User: What is the target, and where does the binder sit?

Target: MTDPEFDAEASTAALTAVGEAIVGNAEYQDGWAALSLVATFGGGTESMFGYVYFDDGSWEARTPKGWDVLDGLGALREAMAVPGEPGWKACLLQLRRADLRLGIDVEYDDAERWKVRPDDLERSVERLRPA

Starting nanobody: QVQLQESGGGLVQAGSSLRLACAATGSVNSNYNLGWYRQAPGKQRGMVAIIKSDGSIEYADSVKGRFTISRDNAKNTVYLQMNSLKPEDTATYYCHAELRPGTPLFVLNIVYWGQGTQVTVSS

A model of the two together, with the target as the first chain:
Amino acid sequence: MTDPEFDAEASTAALTAVGEAIVGNAEYQDGWAALSLVATFGGGTESMFGYVYFDDGSWEARTPKGWDVLDGLGALREAMAVPGEPGWKACLLQLRRADLRLGIDVEYDDAERWKVRPDDLERSVERLRPA
Amino acid sequence: QVQLQESGGGLVQAGSSLRLACAATGSVNSNYNLGWYRQAPGKQRGMVAIIKSDGSIEYADSVKGRFTISRDNAKNTVYLQMNSLKPEDTATYYCHAELRPGTPLFVLNIVYWGQGTQVTVSS
């Protein structure tokens, strides 16, 4: 029996598809140890930014090519939807290459929770690094 | 924050013209690449036209000679003039803004997508 307001199988399938889109993306083929992606939804415009992290502790700004990852996150957001309630406004994706376990955190209230601040750049980016 | 607002879509007859506009607000500026993508039902989203920050322009082969992209940096708006429309141009048209600096001095790589505007061309 499926619950039409929430579908755990659809949410798991959508998250799996997002992970596959990330690892298959041209921007993430090799050379990285971990990555973080932040996406925002709501208000008519969707956004994404991200970072890759290297074994020596350094990082680079990097986002996926194309629209598949962001579109997959939109599908996940729909799969998590509860009728009559607003969806989440932002998410943080984290992935370590060593275990390929995709982590996701969602934020329902503060779309700027994971904003990177140019005047505090190193700390902002380090807060996004997968543990 | 950045908003991309598309306008100008609609239902028109083949051979007609339409002009799409995408007004960008917030931190979008002349350093961004701006463009239009489209997606018809059952098809993959594809590039239509891009105007890069350096002023260079790219078009999909299927629209060359019929569509013209332009930008007005004072209004932070990108336009797509669509002439000689065909039923094959029927799609949702999406505004796209992208900052992809290629050097270590650039610390933000970010993409934005609008919600899209429908263009339907009847025969």

Advisor: It is a DUF600 domain-containing protein from Actinomadura, possibly just one domain of it. The site covers the target's G42 to Y51 stretch, mostly strand, along with A61, loop residues R62, T63 and W67, and helix residue L121. The nanobody meets it with CDR3 and framework residues, numbered sequentially rather than by an antibody scheme. All structures and binding changes here are computed, not measured.

User: How does the V107L+Y112L mutant fare against the starting design?

Advisor: It is predicted to fare far worse. Originally, CDR3's V107 packs against target W59 and L121 and makes a backbone hydrogen bond to Y51, while Y112 rests on target T45 and S47. The mutant has no reliable pose, and either mutation could be responsible.

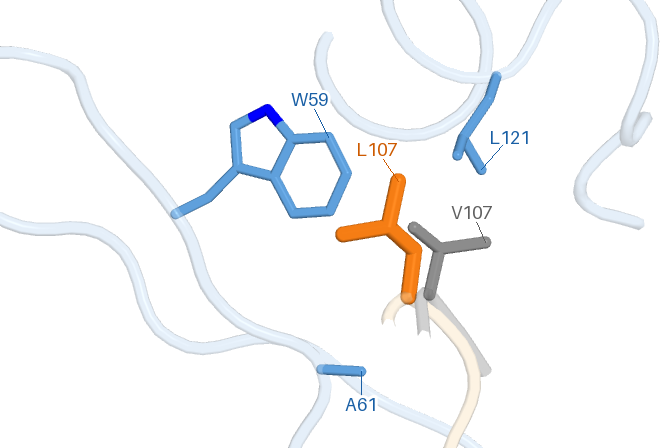
V107L near target W59, A61 and L121, with the old side chain gray, the new one orange and target residues blue. The close-ups each come from a single predicted structure, whose polar contacts are dashed; the text counts only contacts that most of the models share.

User: Judge L108I: does binding drop?

Advisor: Yes, predicted binding drops sharply. CDR3's L108 lies against target F49, but with isoleucine no convincing complex emerges. Both are hydrophobic, so branching nearer the backbone may be the problem.

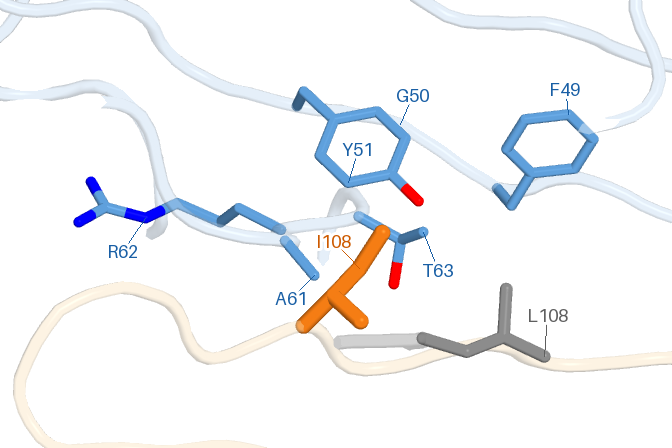
L108I overlaid on the earlier pose, near target F49, Y51 and A61.

User: What would you expect L105V to do to binding?

Advisor: Probably weaken it greatly. L105, in CDR3, has no lasting target contact, yet the mutant lacks a dependable pose. The contacts don't explain this.

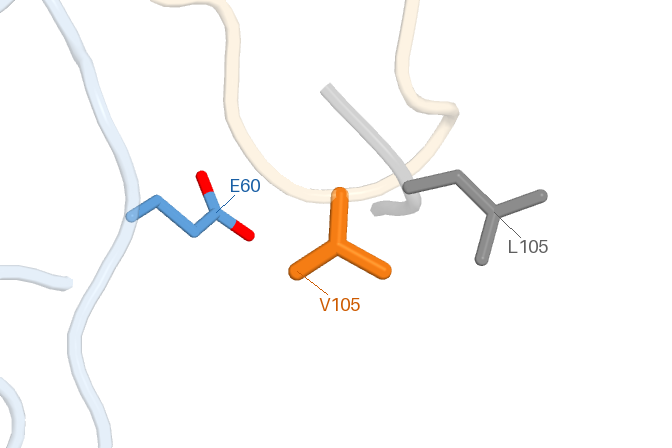
L105V overlaid on the earlier pose, near target E60.

User: How does N109D compare?

Advisor: It is predicted to fare better and becomes the incumbent, the best design so far. CDR3's N109 packs against target A61, R62 and T63 and hydrogen-bonds to T63. Aspartate keeps all that and adds a bond to the T63 backbone. Its two acceptor oxygens plausibly suit this loop better than asparagine's amide.

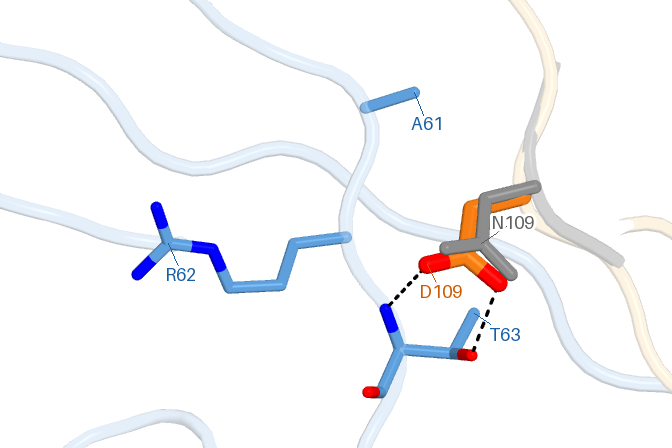
N109D beside target A61, R62 and T63.

User: Does binding drop with K52W+D109N?

Advisor: Yes, steeply in the prediction. Position 52, in CDR2, stays off the target either way. Asparagine at 109 loses target R62 and the T63 backbone bond. Binder R100 also releases T63, although binder L108 regains target F49. A looser hold on that loop is a likely factor, but tryptophan may contribute.

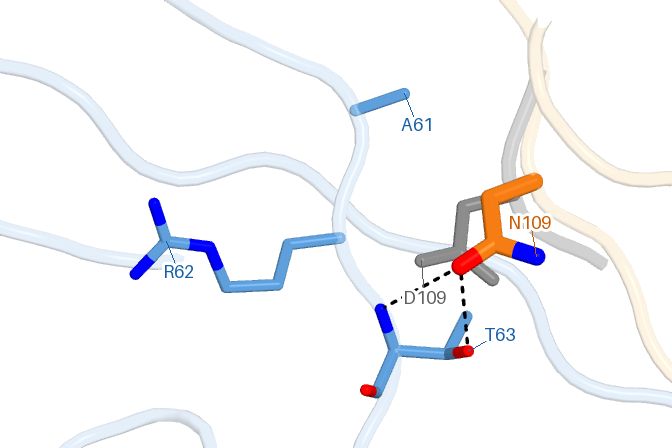
D109N beside target A61, R62 and T63.

User: What should R100F+Y112K do?

Advisor: Probably weaken binding severely, and no trustworthy pose remains. Phenylalanine's ring cannot replace the hydrogen bond from CDR3's R100 to target T63, and lysine puts a charge where tyrosine packs on target T45 and S47. Their effects can't be separated.

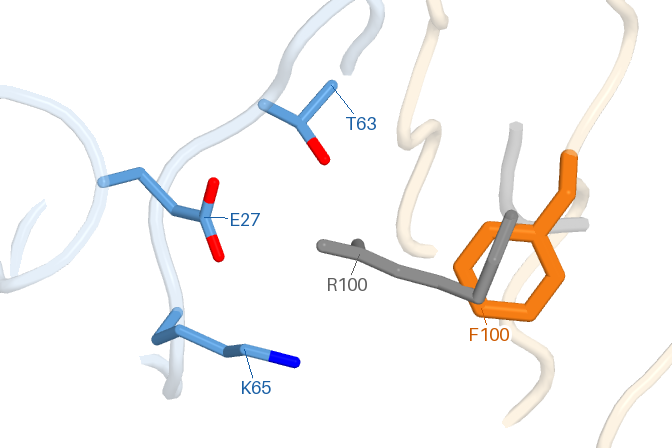
R100F overlaid on the earlier pose, near target E27, T63 and K65.

User: How does D109Y+Y112G fare against the incumbent?

Advisor: Far worse in the prediction, with no settled pose. A bulky ring replaces the aspartate bonded to target T63, while glycine removes the side chain covering target T45 and S47. Either could undo the fit.

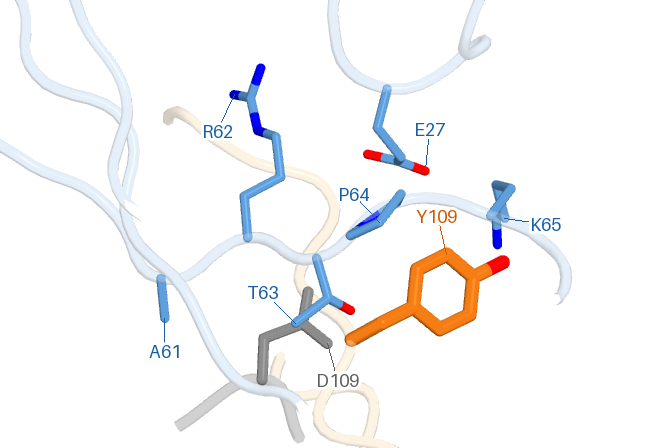
D109Y overlaid on the earlier pose, near target A61, R62 and T63.

User: Judge V111T+Y112Q: does binding fall?

Advisor: Yes, it is predicted to fall a long way. In the incumbent, CDR3's V111 packs on target M48 and pairs with its backbone. The mutant docks differently: T111 pairs with target I104 and V106, and Q112 leaves target T45 and S47 for that same V106. The more polar pair may suit the original strand less well.

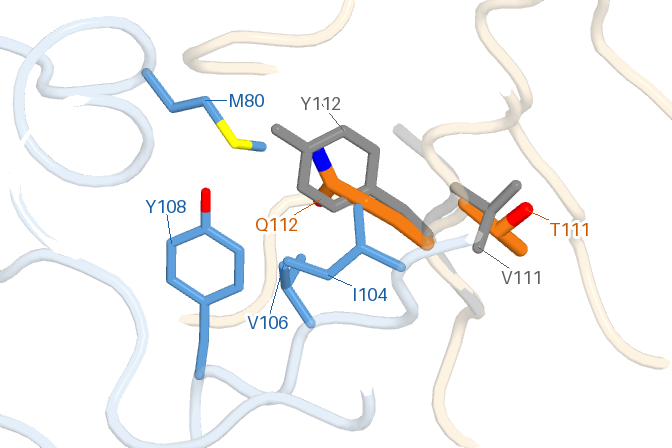
V111T+Y112Q near target M80, I104, V106 and Y108, with the old binder overlaid on the new pose.

User: What do you expect from D109K?

Advisor: Probably much weaker binding. The aspartate's two bonds to target T63 give way to an uncertain pose. Lysine is longer, positive and cannot accept hydrogen bonds with its side chain, which may suit it poorly beside target R62 and T63.

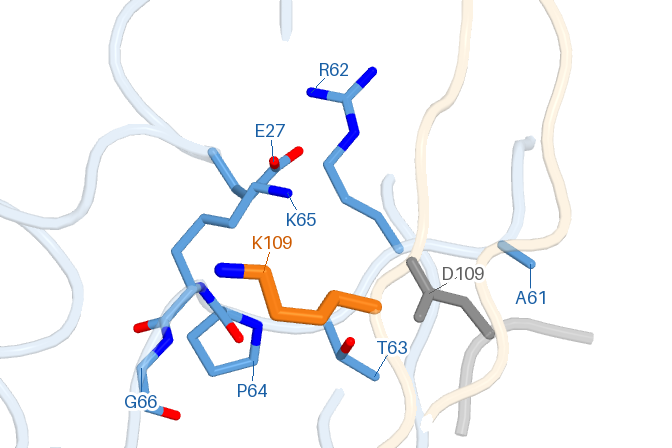
D109K overlaid on the earlier pose, near target R62, T63 and K65.

User: How does Y112L fare alone?

Advisor: It is predicted to fare far worse. Leucine still packs on target T45 and S47, but binder Y37 loses target W67 and binder I110 loses target F49. The mutation may disturb how its neighbors sit.

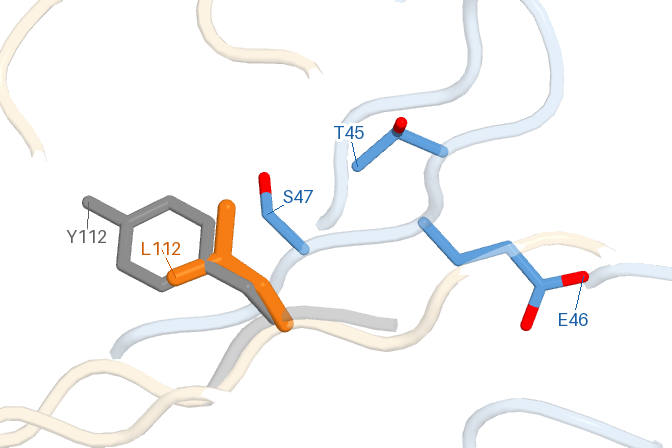
Y112L beside target T45, E46 and S47.

User: Does P101G lower binding?

Advisor: Yes, the computed drop is large. CDR3's P101 only grazes target A61. With glycine that contact disappears and the nanobody docks differently. Proline restricts the backbone, so it may hold the loop in shape.

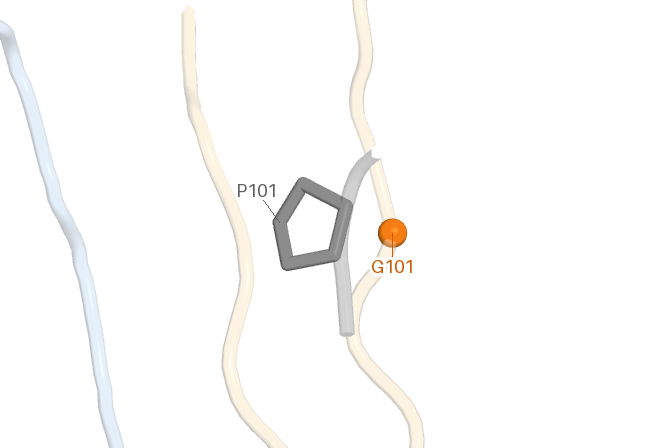
P101G, with the old binder overlaid on the new pose and no target residue close enough to draw.

User: What would F106V+Y112I do?

Advisor: Probably strengthen binding, and this mutant becomes the incumbent, keeping D109. CDR3's F106 just brushes target A61, while valine makes no stable contact. I112 keeps target S47 but not T45. Binder Q3 also loses its bond to target G43, and binder L4 and I110 stop packing on target T45 and F49, respectively. These losses don't explain the gain, and neither mutation can yet take credit.

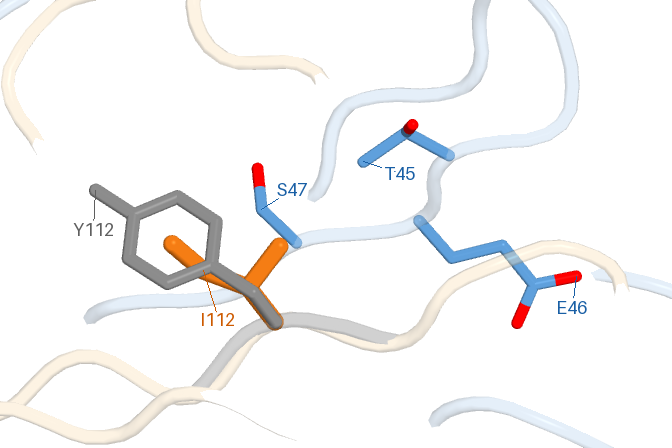
Y112I beside target T45, E46 and S47.

User: How does the reversion V106F compare?

Advisor: It is predicted to fare far worse. Neither residue holds a steady target contact, but the pose shifts. So valine matters when 112 is isoleucine, perhaps through its effect on the loop's shape.

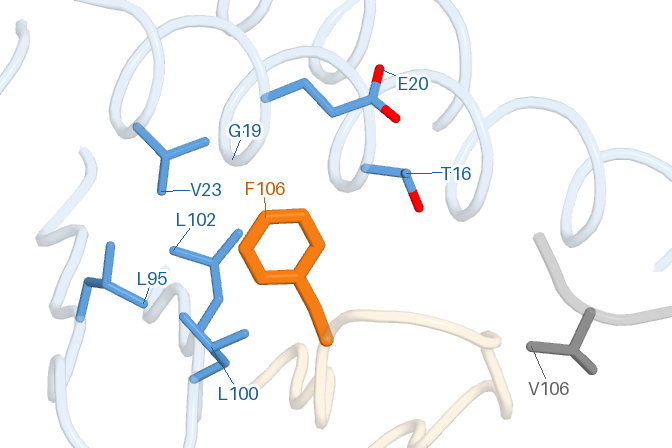
V106F near target T16, V23, L95 and L102, with the old binder overlaid on the new pose.

User: Judge P101S+V106F: does binding drop?

Advisor: Yes, predicted binding drops heavily. The nanobody docks differently, with S101 skimming target T12 instead of A61. Position 106, previously free, now packs against target T16, G19, E20, V23, L95, L100 and L102. The ring finds a partly hydrophobic patch, but new contacts need not mean a better complex.

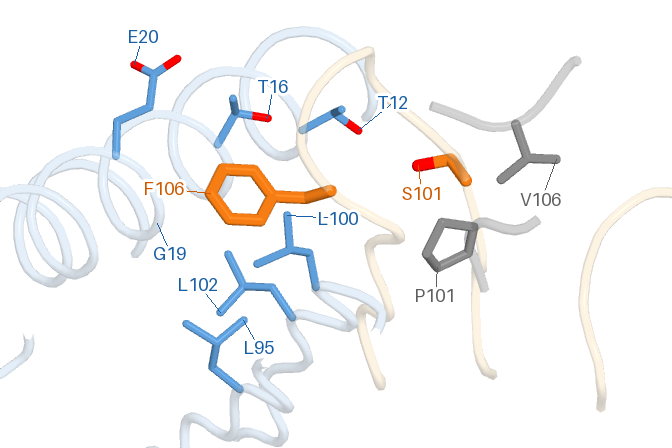
P101S+V106F near target T12, T16, L95 and L102, with the old binder overlaid on the new pose.

User: What would you expect of D109N+I112Y?

Advisor: Probably weaker binding. Asparagine keeps its packing and one bond to target T63, but loses the backbone bond. Tyrosine regains target T45, while binder Q3, L4 and R45 gain contacts with target G43, T45 and W67, respectively. The lost bond may outweigh these, though the two mutations aren't separated here.

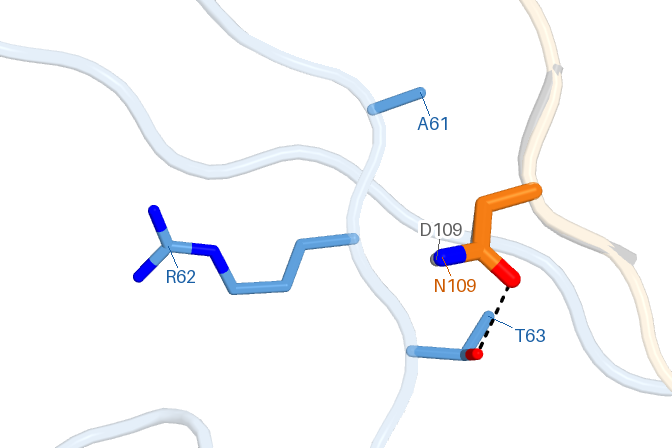
D109N beside target A61, R62 and T63.

User: How does I57T fare?

Advisor: About equally in the prediction, so the incumbent stays. This CDR2 position remains off the interface with either residue. Binder V107 picks up packing on target W59, without evident benefit.

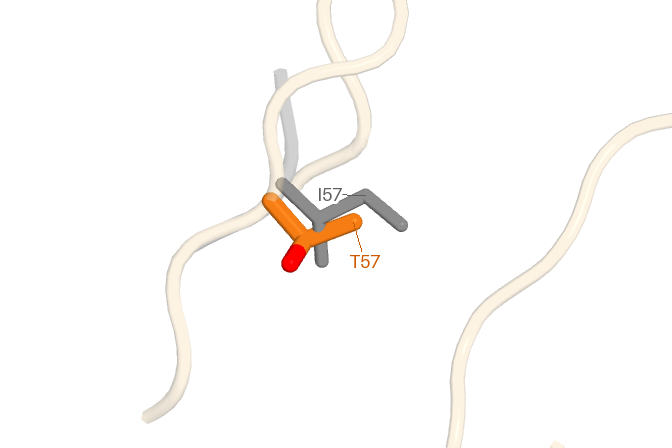
I57T, with no target residue close enough to draw.

User: Does binding drop with D109R+I112Y?

Advisor: Yes, it is expected to drop sharply, with no credible pose. Arginine replaces the aspartate bonded to target T63, and tyrosine replaces the isoleucine on target S47. Tyrosine permits docking in other designs, so the long, positive arginine is the likelier culprit.

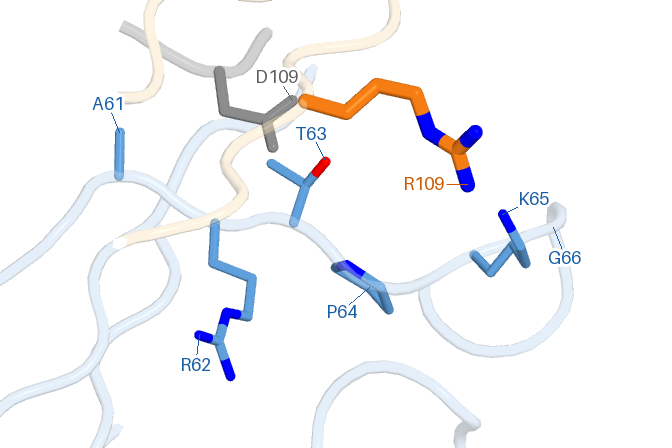
D109R overlaid on the earlier pose, near target R62, T63 and K65.

User: Which design is best overall?

Advisor: The one carrying F106V+N109D+Y112I. It is predicted to bind far better than the starting nanobody, with a confidently modelled interface.

Final design: QVQLQESGGGLVQAGSSLRLACAATGSVNSNYNLGWYRQAPGKQRGMVAIIKSDGSIEYADSVKGRFTISRDNAKNTVYLQMNSLKPEDTATYYCHAELRPGTPLVVLDIVIWGQGTQVTVSS

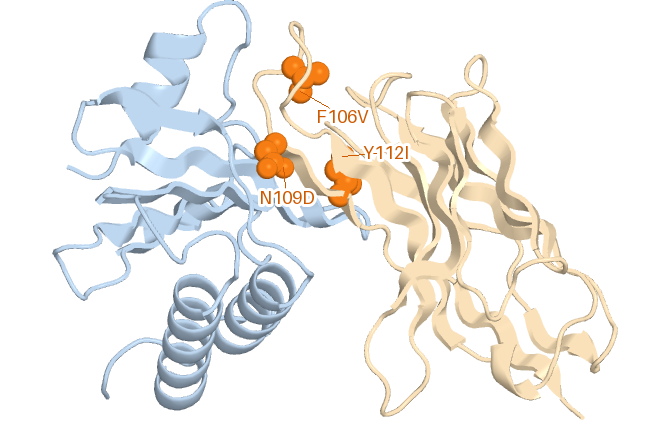
The final complex, with the target pale blue, the binder pale orange and side chains that differ from the start as orange spheres.

User: What does this target want from a binder?

Advisor: The predictions favor backbone pairing along the target's strand: binder V111 with M48, W113 with E46 and Q115 with G44, plus a backbone bond from binder L4 to T45. Around that, they favor hydrophobic packing by binder V107 on target L121, L108 on target V116 and W113 on target W67, which binder R45 also covers.

At the target's T63 loop, they favor a short, acidic hydrogen-bond acceptor, binder D109, with binder R100 also bonding to T63. They also favor valine at binder 106 together with isoleucine at 112, which rests on target S47.

They disfavor lysine at 109, and probably arginine or tyrosine there, as well as leucine at 112 and phenylalanine at 106 alongside I112. Binder P101, L105 and L108 are best kept, since even small CDR3 changes with little direct contact can upset the modelled pose.